Minibinder mutations against a Streptomyces ricin B lectin domain-containing protein

The target is a ricin B lectin domain-containing protein from Streptomyces.

Target sequence: MSDLQLASGIYIIGAHIGFRTVLTATPHAVQHGRPVIAAPELIPPITQEWLIERATEDLPGQYHLRPAYGPANQYLNYTDENAYVREGNQVAWRIQPTPFGIQIVSDKDLVLRAEHVGGHILLAPEDDTPNEAWTLHRIR

Starting binder sequence: MTKEEIIKLFIEKILGEEVTNDSDKDYRKYYEDGNLIQIDKDGKEYIEEISKKDIEELEKFLQ

Backbone model:
């Protein structure tokens, strides 16, 4: 099987904790940007829609993730071990399959991890738990 | 805090959404009898129970 290749589009990114919990770019910036958290899916899911697009033409399998809500120049990033959406350097994320779905891997080989509902999304070493697995549902 | 207060703070302060059951609003979100109730612009209701465990985790996050 070749590398996972995703169609560019708008996605809902589901966690394996809580009920209908999804990757959420909170609307208000703090010191390092807009915190990214795990939260119940809203109706409409304005802060929970993500544009996934190839990061470069030269390196397949790497993507930028940008919230559909807010300024178009803000991308999924991190400071220390916490996920934020902000301007500046763009992280190219690898998206790879796991037994529970997919993993979203940073340029530091740490993966996005949801510990609990309402919690800040962490960057953590890869493990085999559902906390580090996500589902992708393309809505447009 | 009560369950209602916890959910209200989370939705309003963290998620930036309005907690209301005002029929003049296109979209409404509120907590009633253990359920998060969301109503879309067409009046369709989406009702989900918020577990005791999820409420406990939310309260920790809001502290």
């Amino acid at each position: 099987m070749s590398d996972l290749q995703l169609a560019s589009g708008i996605y809902i990114i589901g966690a394996h904790i809580g009920f209908r919990t999804v990757l959420t770019a909170t609307p208000h910036a703090v010191q390092h940007g807009r915190p990214v958290i795990a939260a119940p899916e809203l109706i409409p899911p304005i802060t929970q829609e993500w544009l996934i697009e190839r990061a470069t033409e030269d390196l397949p399998g790497q993507y930028h993730l940008r919230p559909a809500y807010g300024p178009a120049n803000q991308y999924l990033n991190y400071t220390d071990e916490n996920a934020y959406v902000r301007e500046g350097n763009q992280v190219a994320w690898r998206i790879q399959p796991t037994p529970f779905g997919i993993q979203i891997v940073s340029d530091k080989d740490l993966v996005l991890r949801a510990e609990h509902v309402g919690g800040h999304i962490l960057l953590a070493p890869e493990d085999d738990t559902p906390n580090e697995a996500w589902t992708l549902h393309r809505i447009r | 805090m009560t369950k209602e207060e916890i959910i209200k703070l989370f939705i309003e302060k963290i998620l930036g959404e309005e907690v209301t059951n005002d029929s003049d609003k296109d979209y409404r979100k509120y907590y009633e009898d253990g359920n998060l109730i969301q109503i879309d612009k067409d009046g369709k209701e989406y009702i989900e129970e918020i577990s005791k465990k999820d409420i406990e985790e939310l309260e920790k996050f809001l502290q």

All structures and binding outcomes here are computational predictions, not experimental measurements.

Mutant 1. When E48D is applied, binding to the target is predicted to strengthen greatly. On the binder's third strand, both glutamate and aspartate lie against target F19 and R20 and form a salt bridge with R20. The shorter side chain may hold that charge pair with less flexibility, but the unchanged contacts do not explain the gain. This mutant becomes the incumbent, the best design so far.

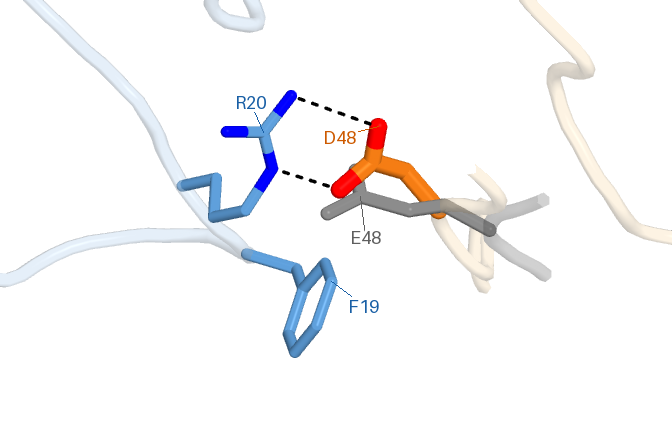
E48D beside target F19 and R20, with the old side chain gray, the new one orange and target residues blue. These views use one predicted model apiece and draw its polar contacts as dashes; only those that persist from model to model count as bonds in the text.

Mutant 2. Carrying Y46S, the binder is predicted to bind far more weakly than the incumbent. Y46, also on the third strand, rests against target I43. Serine is probably too small and polar to cover that hydrophobic side chain. The mutant has no reliable modelled placement and is dropped.

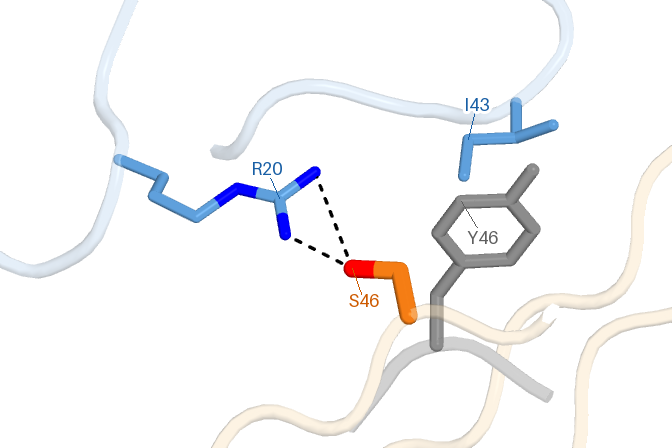
Y46S with target R20 and I43.

Mutant 3. The expected consequence of F10M+L15V is greatly weakened binding. In the incumbent's first helix, F10 meets target I37, A39, P40 and G118, while L15 meets L42. Losing the ring and shortening the leucine could loosen this hydrophobic patch, but the mutant's position is uncertain and the two effects cannot be separated. Neither mutation is kept.

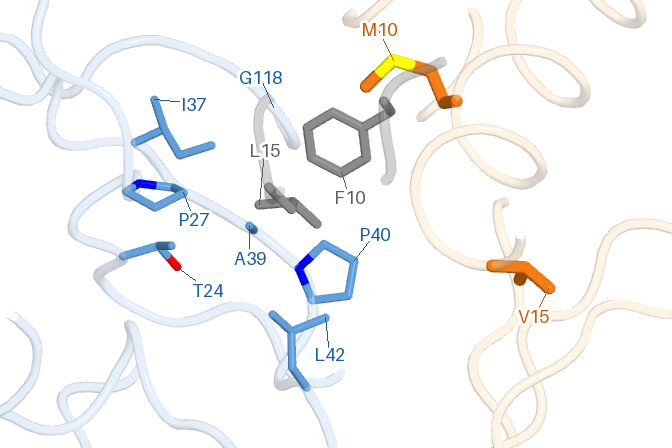
F10M+L15V laid onto the incumbent's pose, near target I37, A39, P40, L42 and G118.

Mutant 4. Relative to the incumbent, D54N is predicted to bind far worse. D54, in the binder's second helix, touches target V117. Asparagine keeps the size and removes the charge, so this nonpolar contact offers no clear reason for the loss. No dependable complex emerges, and D54 stays.

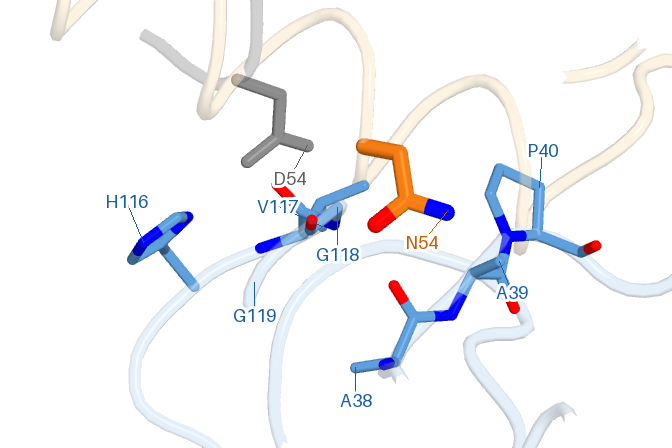
D54N on the incumbent's pose, with target H116, V117 and G118.

Mutant 5. With L15I+L36I+F61H applied, binding is expected to weaken sharply. In the incumbent, L15 sits against target L42, second-strand L36 grazes P40, and second-helix F61 covers G118 and G119. Isoleucine branches closer to the backbone than leucine, and histidine is more polar than phenylalanine, so any of the three could disturb the fit. The binding geometry is unresolved, and all are discarded.

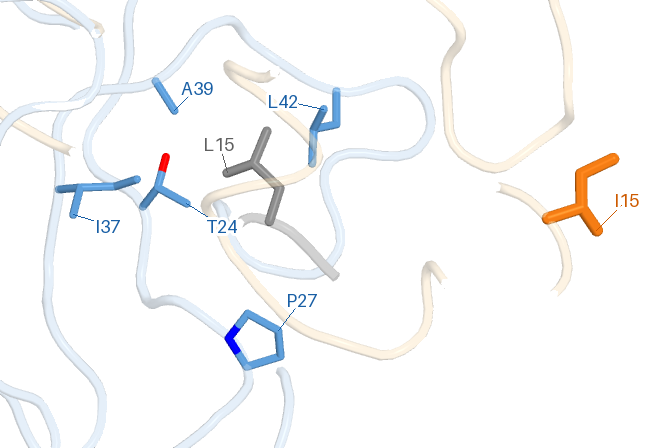
L15I on the incumbent's pose, near target I37, A39 and L42.

Mutant 6. Carrying E17Q+E57N, the binder improves on the incumbent in predicted binding. Loop residue Q17 keeps the contact with target L42 and adds a hydrogen bond to the P44 backbone, plausibly because an amide can donate one where a carboxylate cannot. In the second helix, N57 touches target H116 as E57 did. Elsewhere, binder I11, L15 and I50 gain contacts with target L42, A39 and P40 respectively, while binder K29 loses L42. Neither mutation is tested alone, and both pass into the new incumbent.

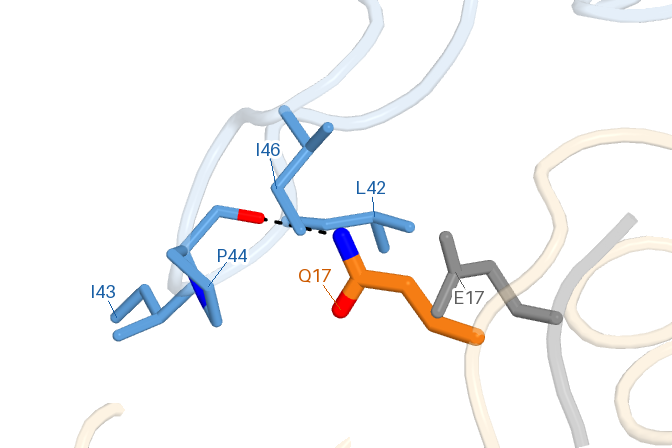
E17Q with target L42, I43, P44 and I46.

Mutant 7. The predicted consequence of Q38W is much weaker binding. From the binder's second strand, Q38 hydrogen-bonds to the backbone of target E41 and I43 and nestles against L42 and I43. A bulky indole probably cannot reproduce the amide's paired donor and acceptor in that space. The mutant finds no convincing placement and is set aside.

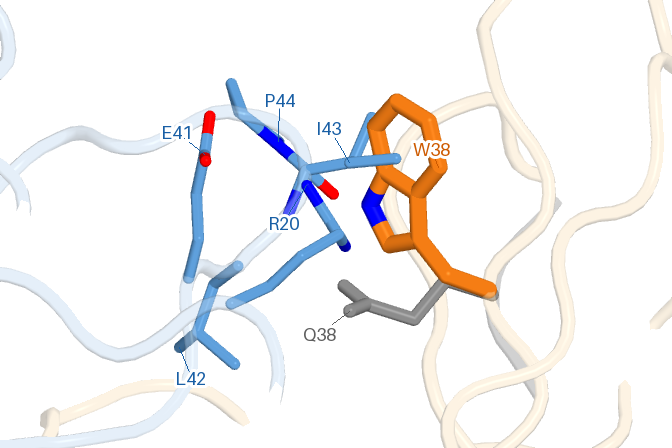
Q38W on the incumbent's pose, beside target E41, L42 and I43.

Mutant 8. Compared with the incumbent, I14M is expected to bind worse. First-helix I14 only brushes target T26, P27 and I37. Methionine keeps the light touch on T26 and P27 but loses I37, and binder I50 parts from target P40. The stiffer isoleucine may help seat the binder, and it is retained.

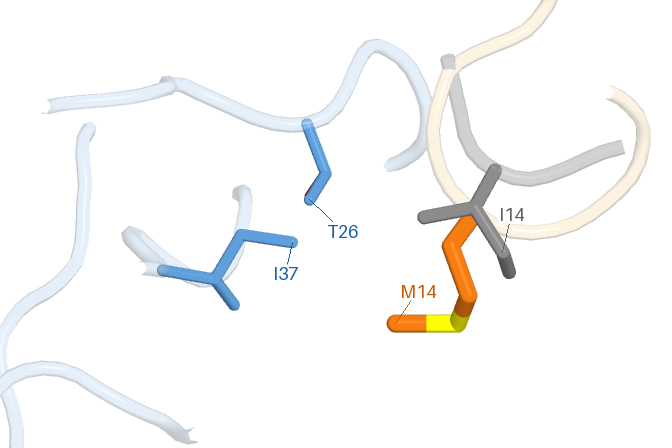
I14M near target T26 and I37.

Mutant 9. When L36K+D48Y is applied, predicted binding falls steeply. Binder L36 makes only glancing contact with target L42, whereas D48 lies against F19 and pairs with R20. Tyrosine cannot form that salt bridge, and lysine brings charge near a hydrophobic residue. Either could be responsible, and there is no trustworthy pose to consult. The incumbent stands.

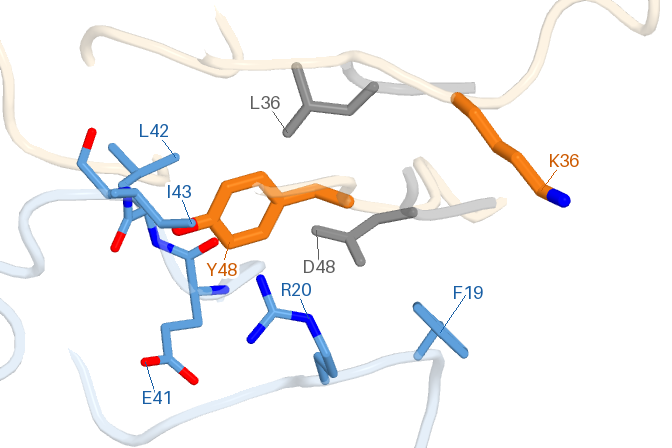
L36K+D48Y on the incumbent's pose, with target F19, R20 and L42.

Mutant 10. Carrying F10P, the binder is severely impaired in modelled binding. The incumbent's F10 covers target I37, A39 and G118. Proline removes that aromatic surface and, lacking a backbone NH, may also distort the first helix. The mutant cannot be placed with confidence, and F10 remains.

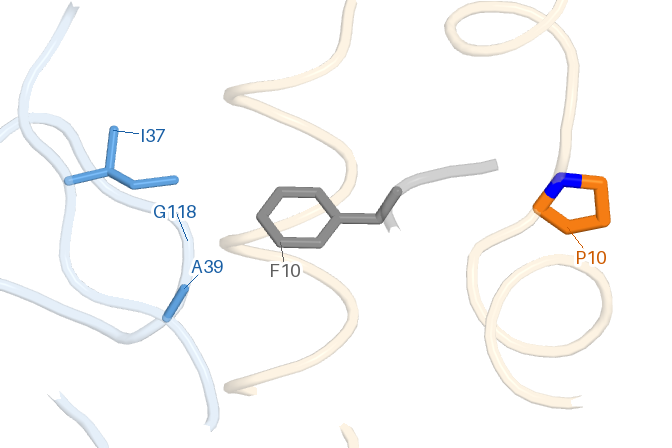
F10P on the incumbent's pose, with target I37, A39 and G118.

Mutant 11. The computed consequence of I50Y is roughly preserved binding. At this binder loop position, tyrosine keeps isoleucine's contact with target P40 and also reaches F19, but binder D48 loses its packing against R20. The gain and loss may cancel. The incumbent keeps I50.

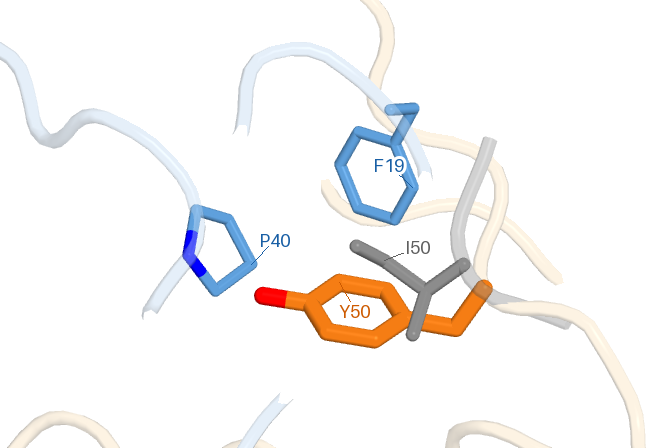
I50Y with target F19 and P40.

Mutant 12. Relative to the incumbent, Q38F is predicted to bind much worse. Phenylalanine is smaller than the tryptophan tried earlier, yet again no reliable complex results. Its ring cannot hydrogen-bond to the backbone of target E41 and I43, suggesting that hydrophobic surface cannot replace those bonds. Q38 stays.

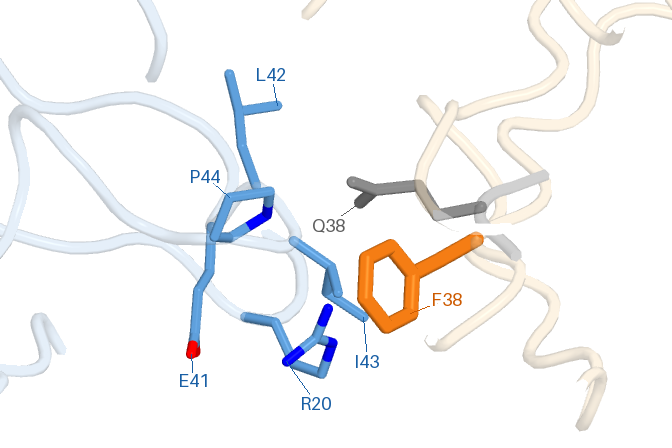
Q38F on the incumbent's pose, alongside target E41, L42, I43 and P44.

Mutant 13. With I11S+Q38V applied, binding is expected to weaken greatly. First-helix I11 leans on target L42, which serine is poorly suited to cover. Valine, though compact, lacks the amide that Q38 offers the target backbone. The result fits the other Q38 substitutions, but the pose is uncertain and I11S may contribute. Both mutations are dropped.

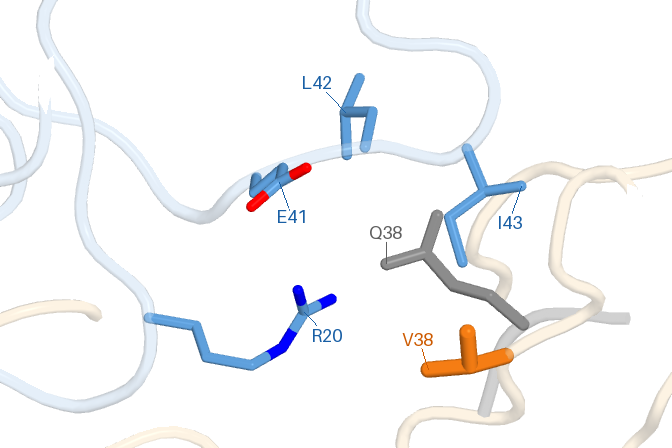
Q38V on the incumbent's pose, near target E41, L42 and I43.

Mutant 14. Carrying D48Q, the binder is predicted to bind better than the incumbent. Glutamine gives up the salt bridge with target R20, still lies against that residue, and replaces packing on F19 with a hydrogen bond to its backbone. Negative charge therefore seems dispensable at position 48, where a neutral polar group can serve. This mutant becomes the incumbent.

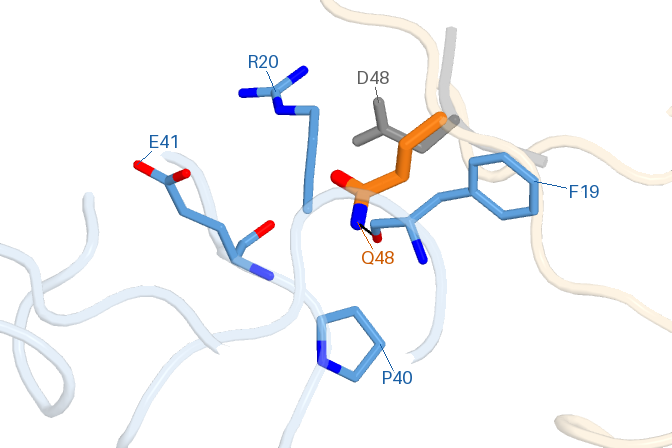
D48Q with target F19, R20, P40 and E41.

Mutant 15. The expected consequence of K25G+Q38F is far weaker binding. K25 sits in a binder loop with no lasting target contact, while Q38F again removes the amide that bonds to target E41 and I43. No credible placement emerges. Since Q38F alone causes a large predicted loss, this says little about K25G. Neither is carried forward.

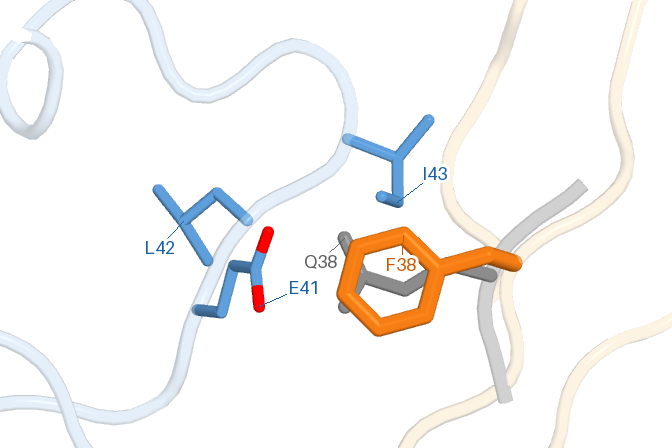
Q38F on the incumbent's pose, beside target E41, L42 and I43.

Mutant 16. Against the incumbent, K3A+S23P+F61M is expected to bind better. Binder positions 3, in the first helix, and 23, in a loop, make no consistent target contact before or after. The incumbent's F61 lies against target I37 and H120, whereas M61 rests on G118. Binder F10 gains contact with target I37, and Q48 loses its hydrogen bond to F19. Flexible methionine may make room for F10, or alanine and proline may steady the fold, but no contribution is isolated. All three are kept.

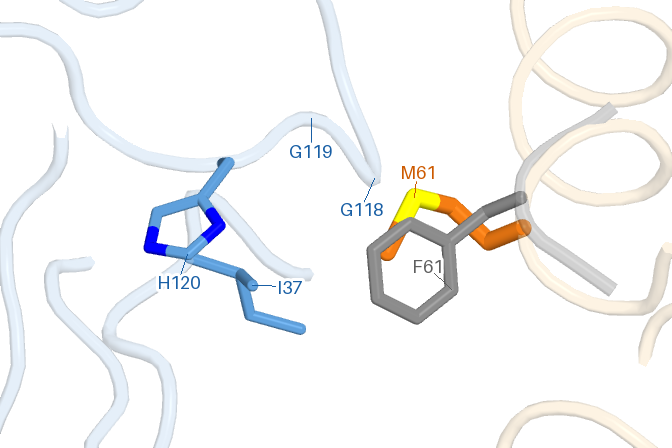
F61M with target I37, G118, G119 and H120.

Mutant 16 is the best design overall, with a confidently modelled interface and far better predicted binding than the start. It differs from the start by K3A+E17Q+S23P+E48Q+E57N+F61M.

Final binder sequence: MTAEEIIKLFIEKILGQEVTNDPDKDYRKYYEDGNLIQIDKDGKEYIQEISKKDIENLEKMLQ

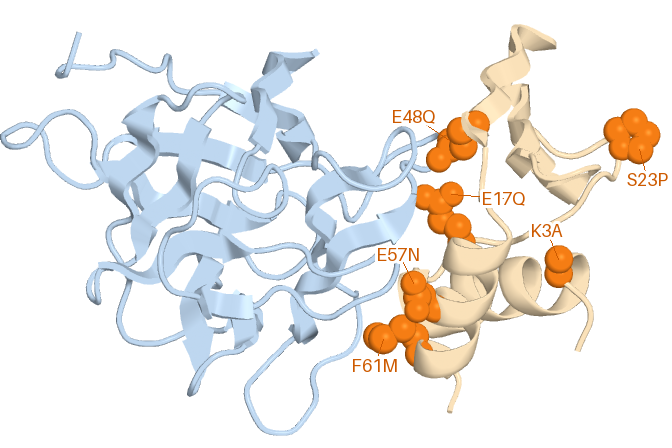
The final complex, with the target pale blue, the binder pale orange and side chains that differ from the start as orange spheres.

The predictions favor a binder that grips the target's E41 to P44 loop through both backbone and side chains. Binder Q38, Q17 and K29 supply the hydrogen bonds, with glutamine at 38 preferred over every replacement tried. Hydrophobic I11 and L15 cover target L42, the rings of Y27 and Y46 cover I43, and aromatic F10 spans I37, A39 and G118.

Beside target F19 and R20, the models prefer glutamine at binder position 48 to aspartate, and aspartate to glutamate. Position 50 accepts isoleucine or tyrosine against target P40. Binder D54, N57, L58 and M61 line the target's H116 to G118 loop, although N57 and M61, like Q17, are supported only in combination with other mutations.

The predictions argue against hydrophobic replacements at binder position 38, serine at 46, proline at 10, methionine at 14 and asparagine at 54.